The target is a response regulatory domain-containing protein from Pseudomonadota.

Target sequence: MHTLHTYLVEDHPLIHAKLAATLQELPGVSVVGWARSEAQARAWLAEAAQRPDLLIVDLFLSGGSGLGVLRLAQACTPPLRCVVFSNYITPEVRQRCLALGAERVFDKSADIEALLQLCRKATLGPAAADLNG

Starting binder sequence: QNSEEDEEKESVLPPYSKAIKEILKFLKEAIKKDKLSFDEVYKKYKKELEEKFIEFYGYDEEEAEVFLLAFKDYLKKKLQ

Predicted complex (target, then binder):
Amino acid sequence: MHTLHTYLVEDHPLIHAKLAATLQELPGVSVVGWARSEAQARAWLAEAAQRPDLLIVDLFLSGGSGLGVLRLAQACTPPLRCVVFSNYITPEVRQRCLALGAERVFDKSADIEALLQLCRKATLGPAAADLNG
Amino acid sequence: QNSEEDEEKESVLPPYSKAIKEILKFLKEAIKKDKLSFDEVYKKYKKELEEKFIEFYGYDEEEAEVFLLAFKDYLKKKLQ
Repeated sequence: MHTLHTYLVEDHPLIHAKLAATLQELPGVSVVGWARSEAQARAWLAEAAQRPDLLIVDLFLSGGSGLGVLRLAQACTPPLRCVVFSNYITPEVRQRCLALGAERVFDKSADIEALLQLCRKATLGPAAADLNG
Repeated sequence: QNSEEDEEKESVLPPYSKAIKEILKFLKEAIKKDKLSFDEVYKKYKKELEEKFIEFYGYDEEEAEVFLLAFKDYLKKKLQ
């Protein structure tokens, strides 16, 4: 059974840990790696034996930017699916990220459930009897 | 459920504090000198404000434009 392989680009270790834990609770979702910077994501993508299915990217990184990672994803052949998960998402910022190739843009303060639903939809077959809360 | 997700950590500074600090200083002086509103000086000097992101962080013009947009509301609140 194929799983959704996600790659996280987030420079804050506590935010990364919480997001990864939440994603790993979803059936069929795995987190295959983590970059803290654009350069680290670039290096990982150049060497990865298997392409991730989805990049989840923060705009604000201590090295480079999430916009740079969006461009990396778009430059892949075929392009990699990339969503933005970040603070400071205004309507104008959202529109600009979508124009730059983001599939979706999620505000960390409001949209975690929407992000999880996208991931769930991408891997989920018929709803299984999920007995855990 | 809401421990470290809350704003209870130390005072939170926005990302890019060097650029933001210089932009606030620039806008405060421009509002006073030109006798214009925040929205007017922001629009008038948008390229100069974007340049701070380029100067401090090496971003290109597209990155600087998006990141300045992300902090527009923050800047406005700080100057009003």

All structures and outcomes here are computed predictions, not laboratory measurements.

## Mutant 1: E4G+Y59D

E4G+Y59D is predicted to be harmful, so the starting design remains the current lead. The binder's loop residue Y59 lies against target S65 and hydrogen-bonds to the backbone of G64, whereas the shorter aspartate does neither. Binder F67 also loses several contacts. Position 4 has no steady partner either way, though glycine could loosen helix 1.

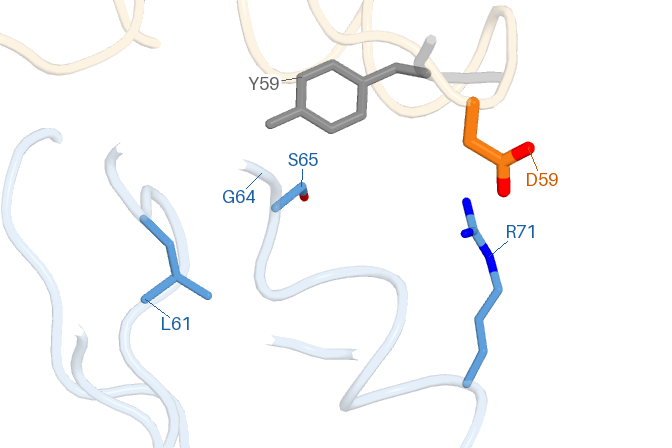
Y59D near target G64 and S65, with the old side chain gray, the new one orange and target residues blue. Throughout, dashed lines are the polar contacts of just the one model drawn; the text goes by what most predictions agree on, which may be fewer bonds.

## Mutant 2: V12L+P15R

V12L+P15R is predicted to be helpful and becomes the current lead. In helix 1, leucine reaches the target's aromatic F60 and Y88, which valine does not. R15 gives up proline's packing on those rings, but forms a salt bridge with target D11, hydrogen-bonds to the F60 backbone and touches S62. The edits plausibly divide the work, one covering the rings and the other pairing charges.

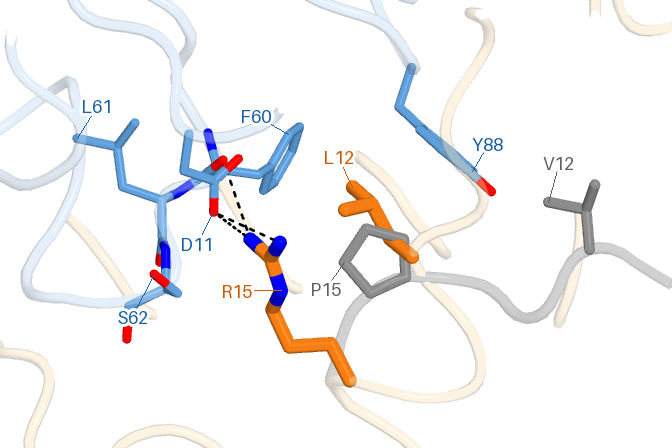
V12L and P15R beside target D11, F60, S62 and Y88.

## Mutant 3: R15N

The model predicts that R15N is harmful. Short, neutral asparagine only grazes target L61 and S62, losing the D11 salt bridge and the hydrogen bond to F60. This single edit suggests that position 15 benefits from length and positive charge.

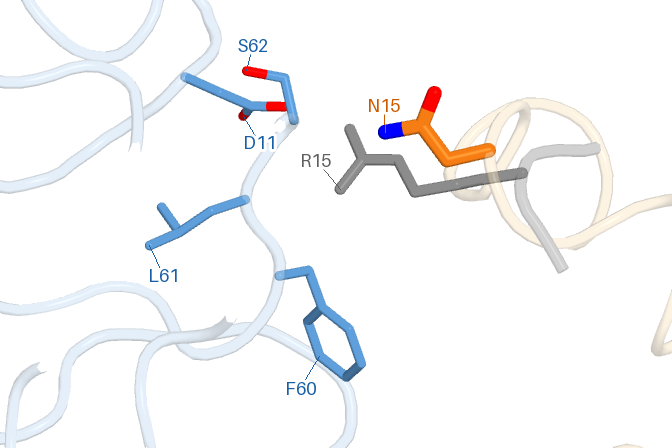
R15N near target D11, F60, L61 and S62.

## Mutant 4: E7I+D60P

Together, E7I+D60P is predicted to be harmful. In helix 1, I7 finds a contact with target H12 that glutamate lacks. In the binder's loop, however, proline cannot keep the salt bridge between D60 and target R71. That loss, or a stiffer loop, may outweigh the gain.

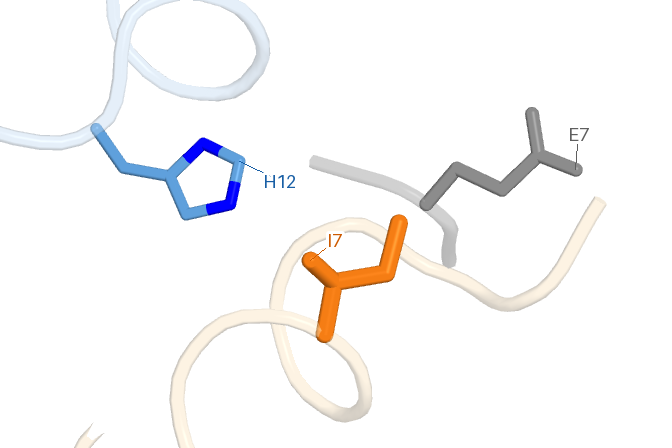
E7I beside target H12, with the old binder laid onto the new pose.

## Mutant 5: E5F+Y42I

E5F+Y42I is predicted to be helpful, and both edits enter the current lead. E5 has no steady partner, but phenylalanine settles against target I15, F85 and K108, extending the interface along helix 1. Binder E8 also reaches target I15, while R15 loses its F60 and S62 contacts. Position 42, in helix 2, makes no lasting target contact with either side chain. Hydrophobic burial of F5 is the likelier explanation, although neither edit is tested alone.

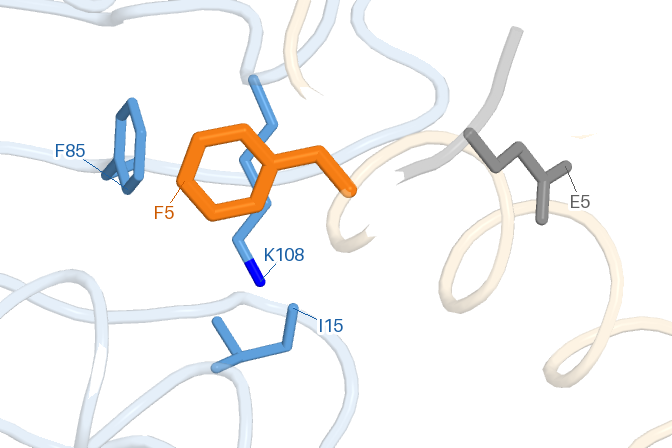
E5F among target I15, F85 and K108, with the old binder laid onto the new pose.

## Mutant 6: K9T+V66I

The prediction for K9T+V66I is harmful. In the current lead, K9 of helix 1 rests on target N87 and Y88 and makes a backbone hydrogen bond to Y88. Threonine keeps none of this, and binder F5 and E8 slip off target I15. In helix 3, I66 meets the same target L67, V93 and R96 as valine, so suspicion falls mainly on position 9.

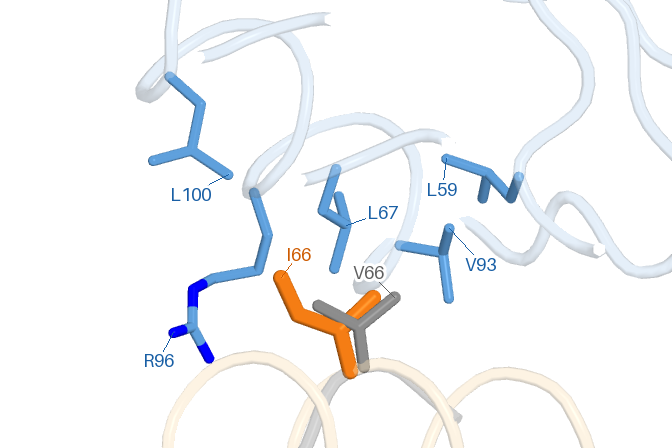
V66I among target L67, V93 and R96.

## Mutant 7: L69V

L69V is predicted to be harmful too. Both side chains touch target E92 from helix 3, so the contacts do not explain the result. Valine's smaller size and weaker preference for helices are possible causes.

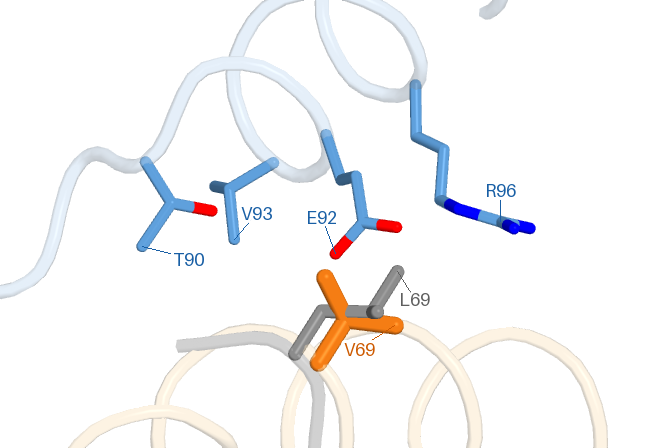
L69V near target T90, E92, V93 and R96.

## Mutant 8: L12I+R15K

L12I+R15K is predicted to be harmless, ranking about level with the current lead, which is kept. Isoleucine still covers target F60 and Y88, and lysine still pairs with D11. These positions appear to tolerate substitutes of similar chemistry.

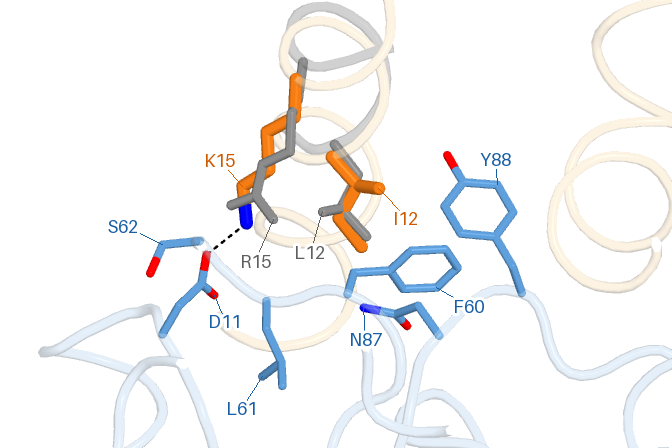
L12I and R15K beside target D11, F60 and Y88.

## Mutant 9: R15I+D60A

Combining R15I+D60A is predicted to be harmful. The binder loses its salt bridge to target D11 from helix 1 and the loop's bridge to target R71. Neither nonpolar replacement finds a steady contact. This agrees with mutants 3 and 4, without showing which loss costs more.

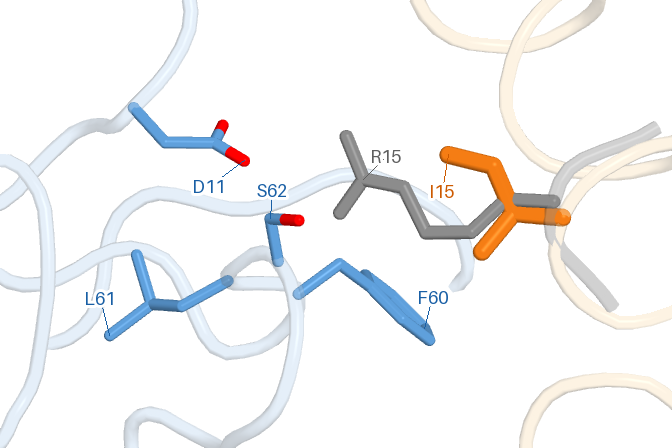
R15I near target D11, F60, L61 and S62.

## Mutant 10: K9W+L69N

K9W+L69N is predicted to be very harmful. The model cannot place this binder with confidence, so there are no new contacts to read. Bulky tryptophan might not fit where K9 meets target N87 and Y88, and asparagine might poorly replace leucine against target E92.

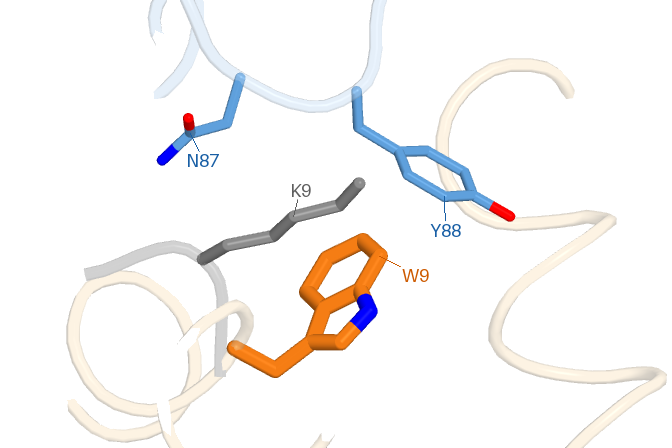
K9W near target N87 and Y88.

## Mutant 11: K9G+A70G

For K9G+A70G, the predicted effect is harmful. G9 retains the backbone hydrogen bond to target Y88 but has no side chain to lay against N87 and Y88. Position 70, in helix 3, only brushes the target before and after. Lost packing may be responsible, as may the flexibility that glycine brings to each helix.

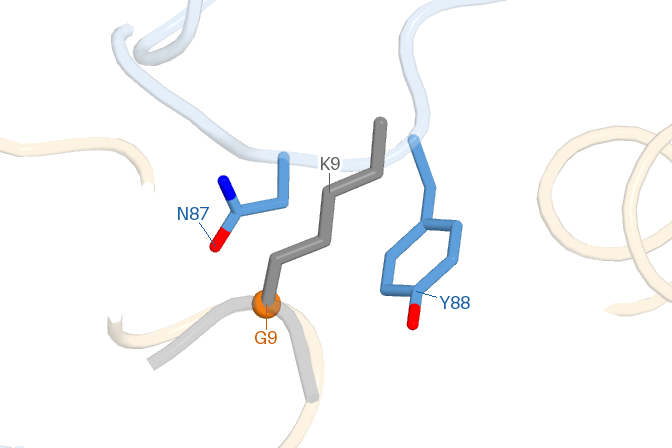
K9G beside target N87 and Y88.

## Mutant 12: E62Q+F71E

E62Q+F71E, both in helix 3, is predicted to be strongly harmful. Glutamine reduces the salt bridge with target R71 to a hydrogen bond and no longer touches L100. Binder F71 rests on target F60 and Y88 in the current lead, but glutamate makes no stable contact there. A charge is probably ill suited to that aromatic surface, though either edit could contribute.

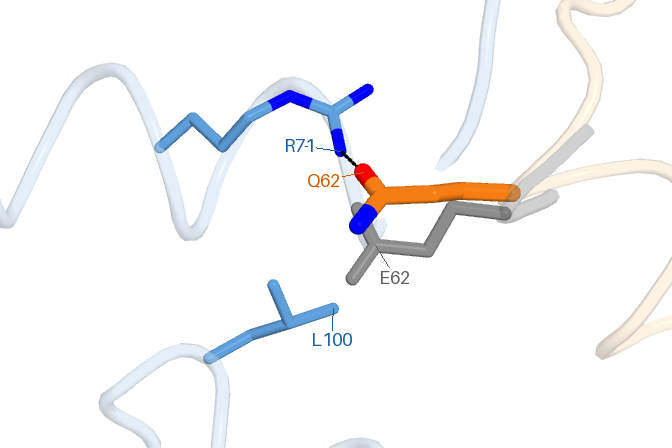
E62Q near target R71 and L100.

## Mutant 13: K9M+F71L

Although chemically milder, K9M+F71L is also predicted to be very harmful. Methionine touches target Y88 but loses N87 and the backbone hydrogen bond, and binder F5 leaves target F85. Leucine still meets target F60 and Y88, perhaps less snugly than a flat ring. Keeping the same neighbors need not mean keeping the same fit.

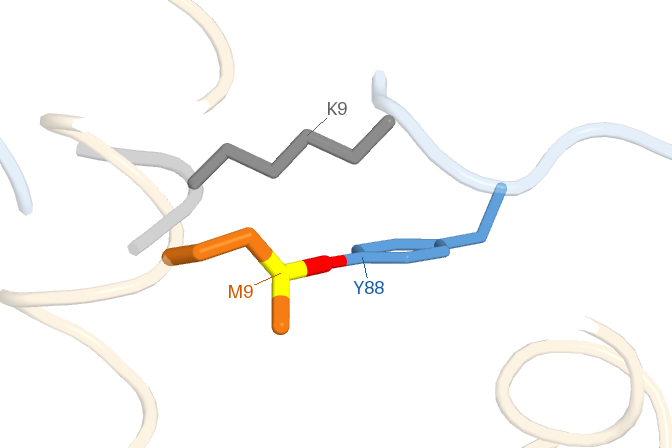
K9M beside target Y88, with the old binder laid onto the new pose.

## Mutant 14: L69Y

On its own, L69Y is predicted to be helpful and is carried into the current lead. Tyrosine preserves the packing on target E92, and the position gains a backbone hydrogen bond with T90. Taken with L69V, this suggests that a larger side chain seats this part of helix 3 better.

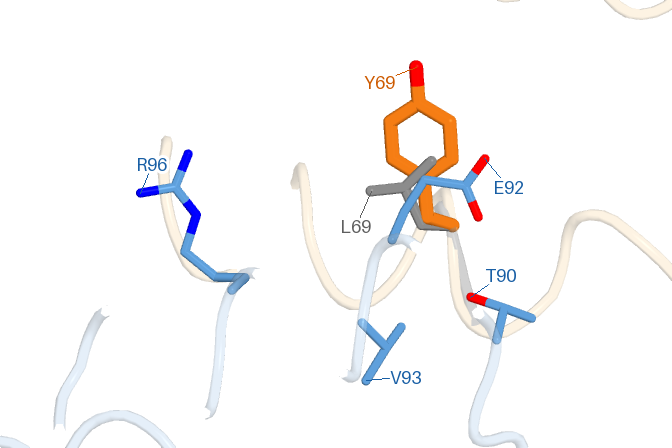
L69Y beside target T90 and E92.

## Mutant 15: L36K

L36K is predicted to be harmless but brings no clear gain, and it is not kept. This binder loop position has no steady contact with the target as leucine or lysine, which probably explains its tolerance.

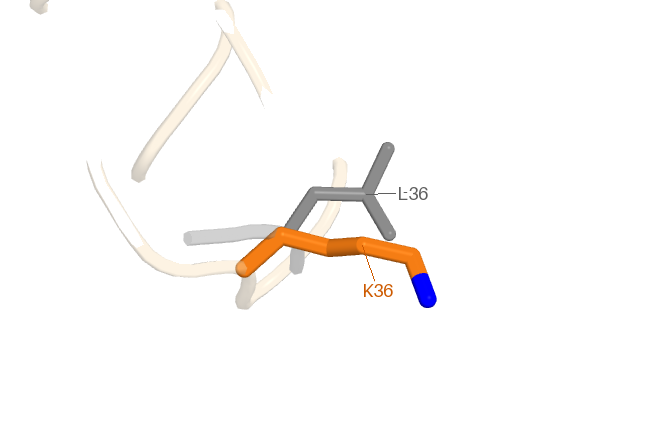
L36K, with no target residue close enough to draw.

## Mutant 16: R15Y+Y69N

R15Y+Y69N is predicted to be severely harmful. Y15 loses the salt bridge to target D11 and merely skims S62. N69 still touches target E92 but lacks the hydrogen bond with T90. The mutant thus removes interactions from both contacting helices, and the costs may add up.

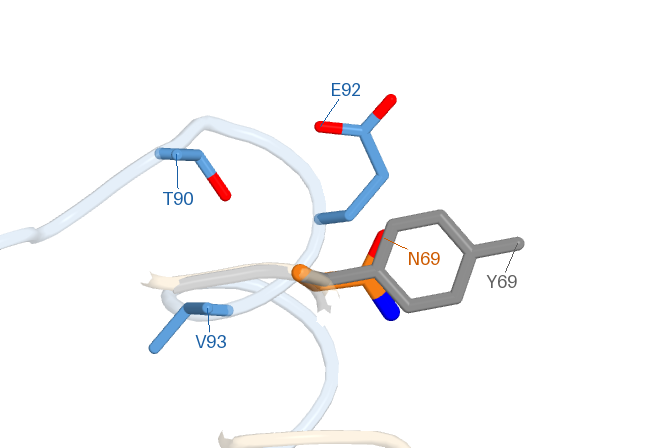
Y69N near target T90, E92 and V93.

## Mutant 17: E4I+A70S

The prediction for E4I+A70S is harmless, and the current lead stays as it is. Position 4 trades a salt bridge with target K18 for hydrophobic contact with L14 and I15, possibly an even exchange. Serine at 70, like alanine, only lightly touches target F60, Y88, T90 and V93.

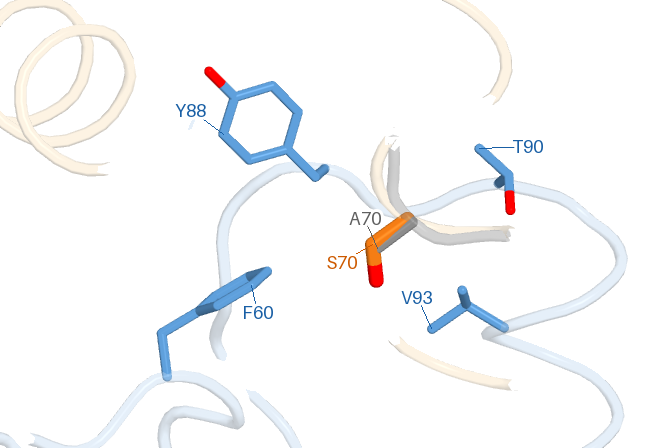
A70S near target F60, Y88, T90 and V93.

## What this target favors

The best design overall is mutant 14, which carries E5F+V12L+P15R+Y42I+L69Y. It ranks far above the starting design, with a confidently predicted interface.

Final binder sequence: QNSEFDEEKESLLPRYSKAIKEILKFLKEAIKKDKLSFDEVIKKYKKELEEKFIEFYGYDEEEAEVFLYAFKDYLKKKLQ

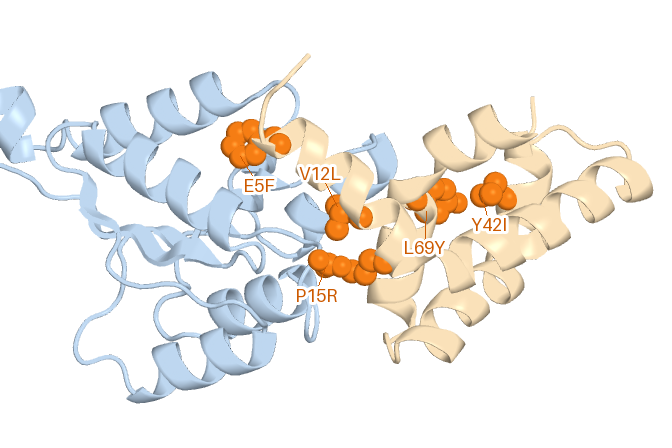
The final complex, with the target pale blue, the binder pale orange and side chains changed from the start as orange spheres.

The predictions favor hydrophobic cover for the target's F60 and Y88, supplied by binder L12, L13, Y16, F67 and F71. Position 12 accepts leucine or isoleucine, while 71 seems best left aromatic. Binder F5 extends the interface to target I15 and F85, V66 meets target L67 and V93, and tyrosine is the preferred residue tried at 69, beside target T90 and E92.

Around this core, the predictions favor matched charges: arginine or lysine at binder position 15 for target D11, and acidic residues at 60 and 62 for target R71. Lysine at 9, against target N87 and Y88, also looks worth keeping, since every mutant replacing it fares worse, though always with another edit present.

The changes to avoid, by these predictions, are neutralizing those charge pairs, shrinking residue 69, putting a charge at 71 and introducing glycine into the contacting helices.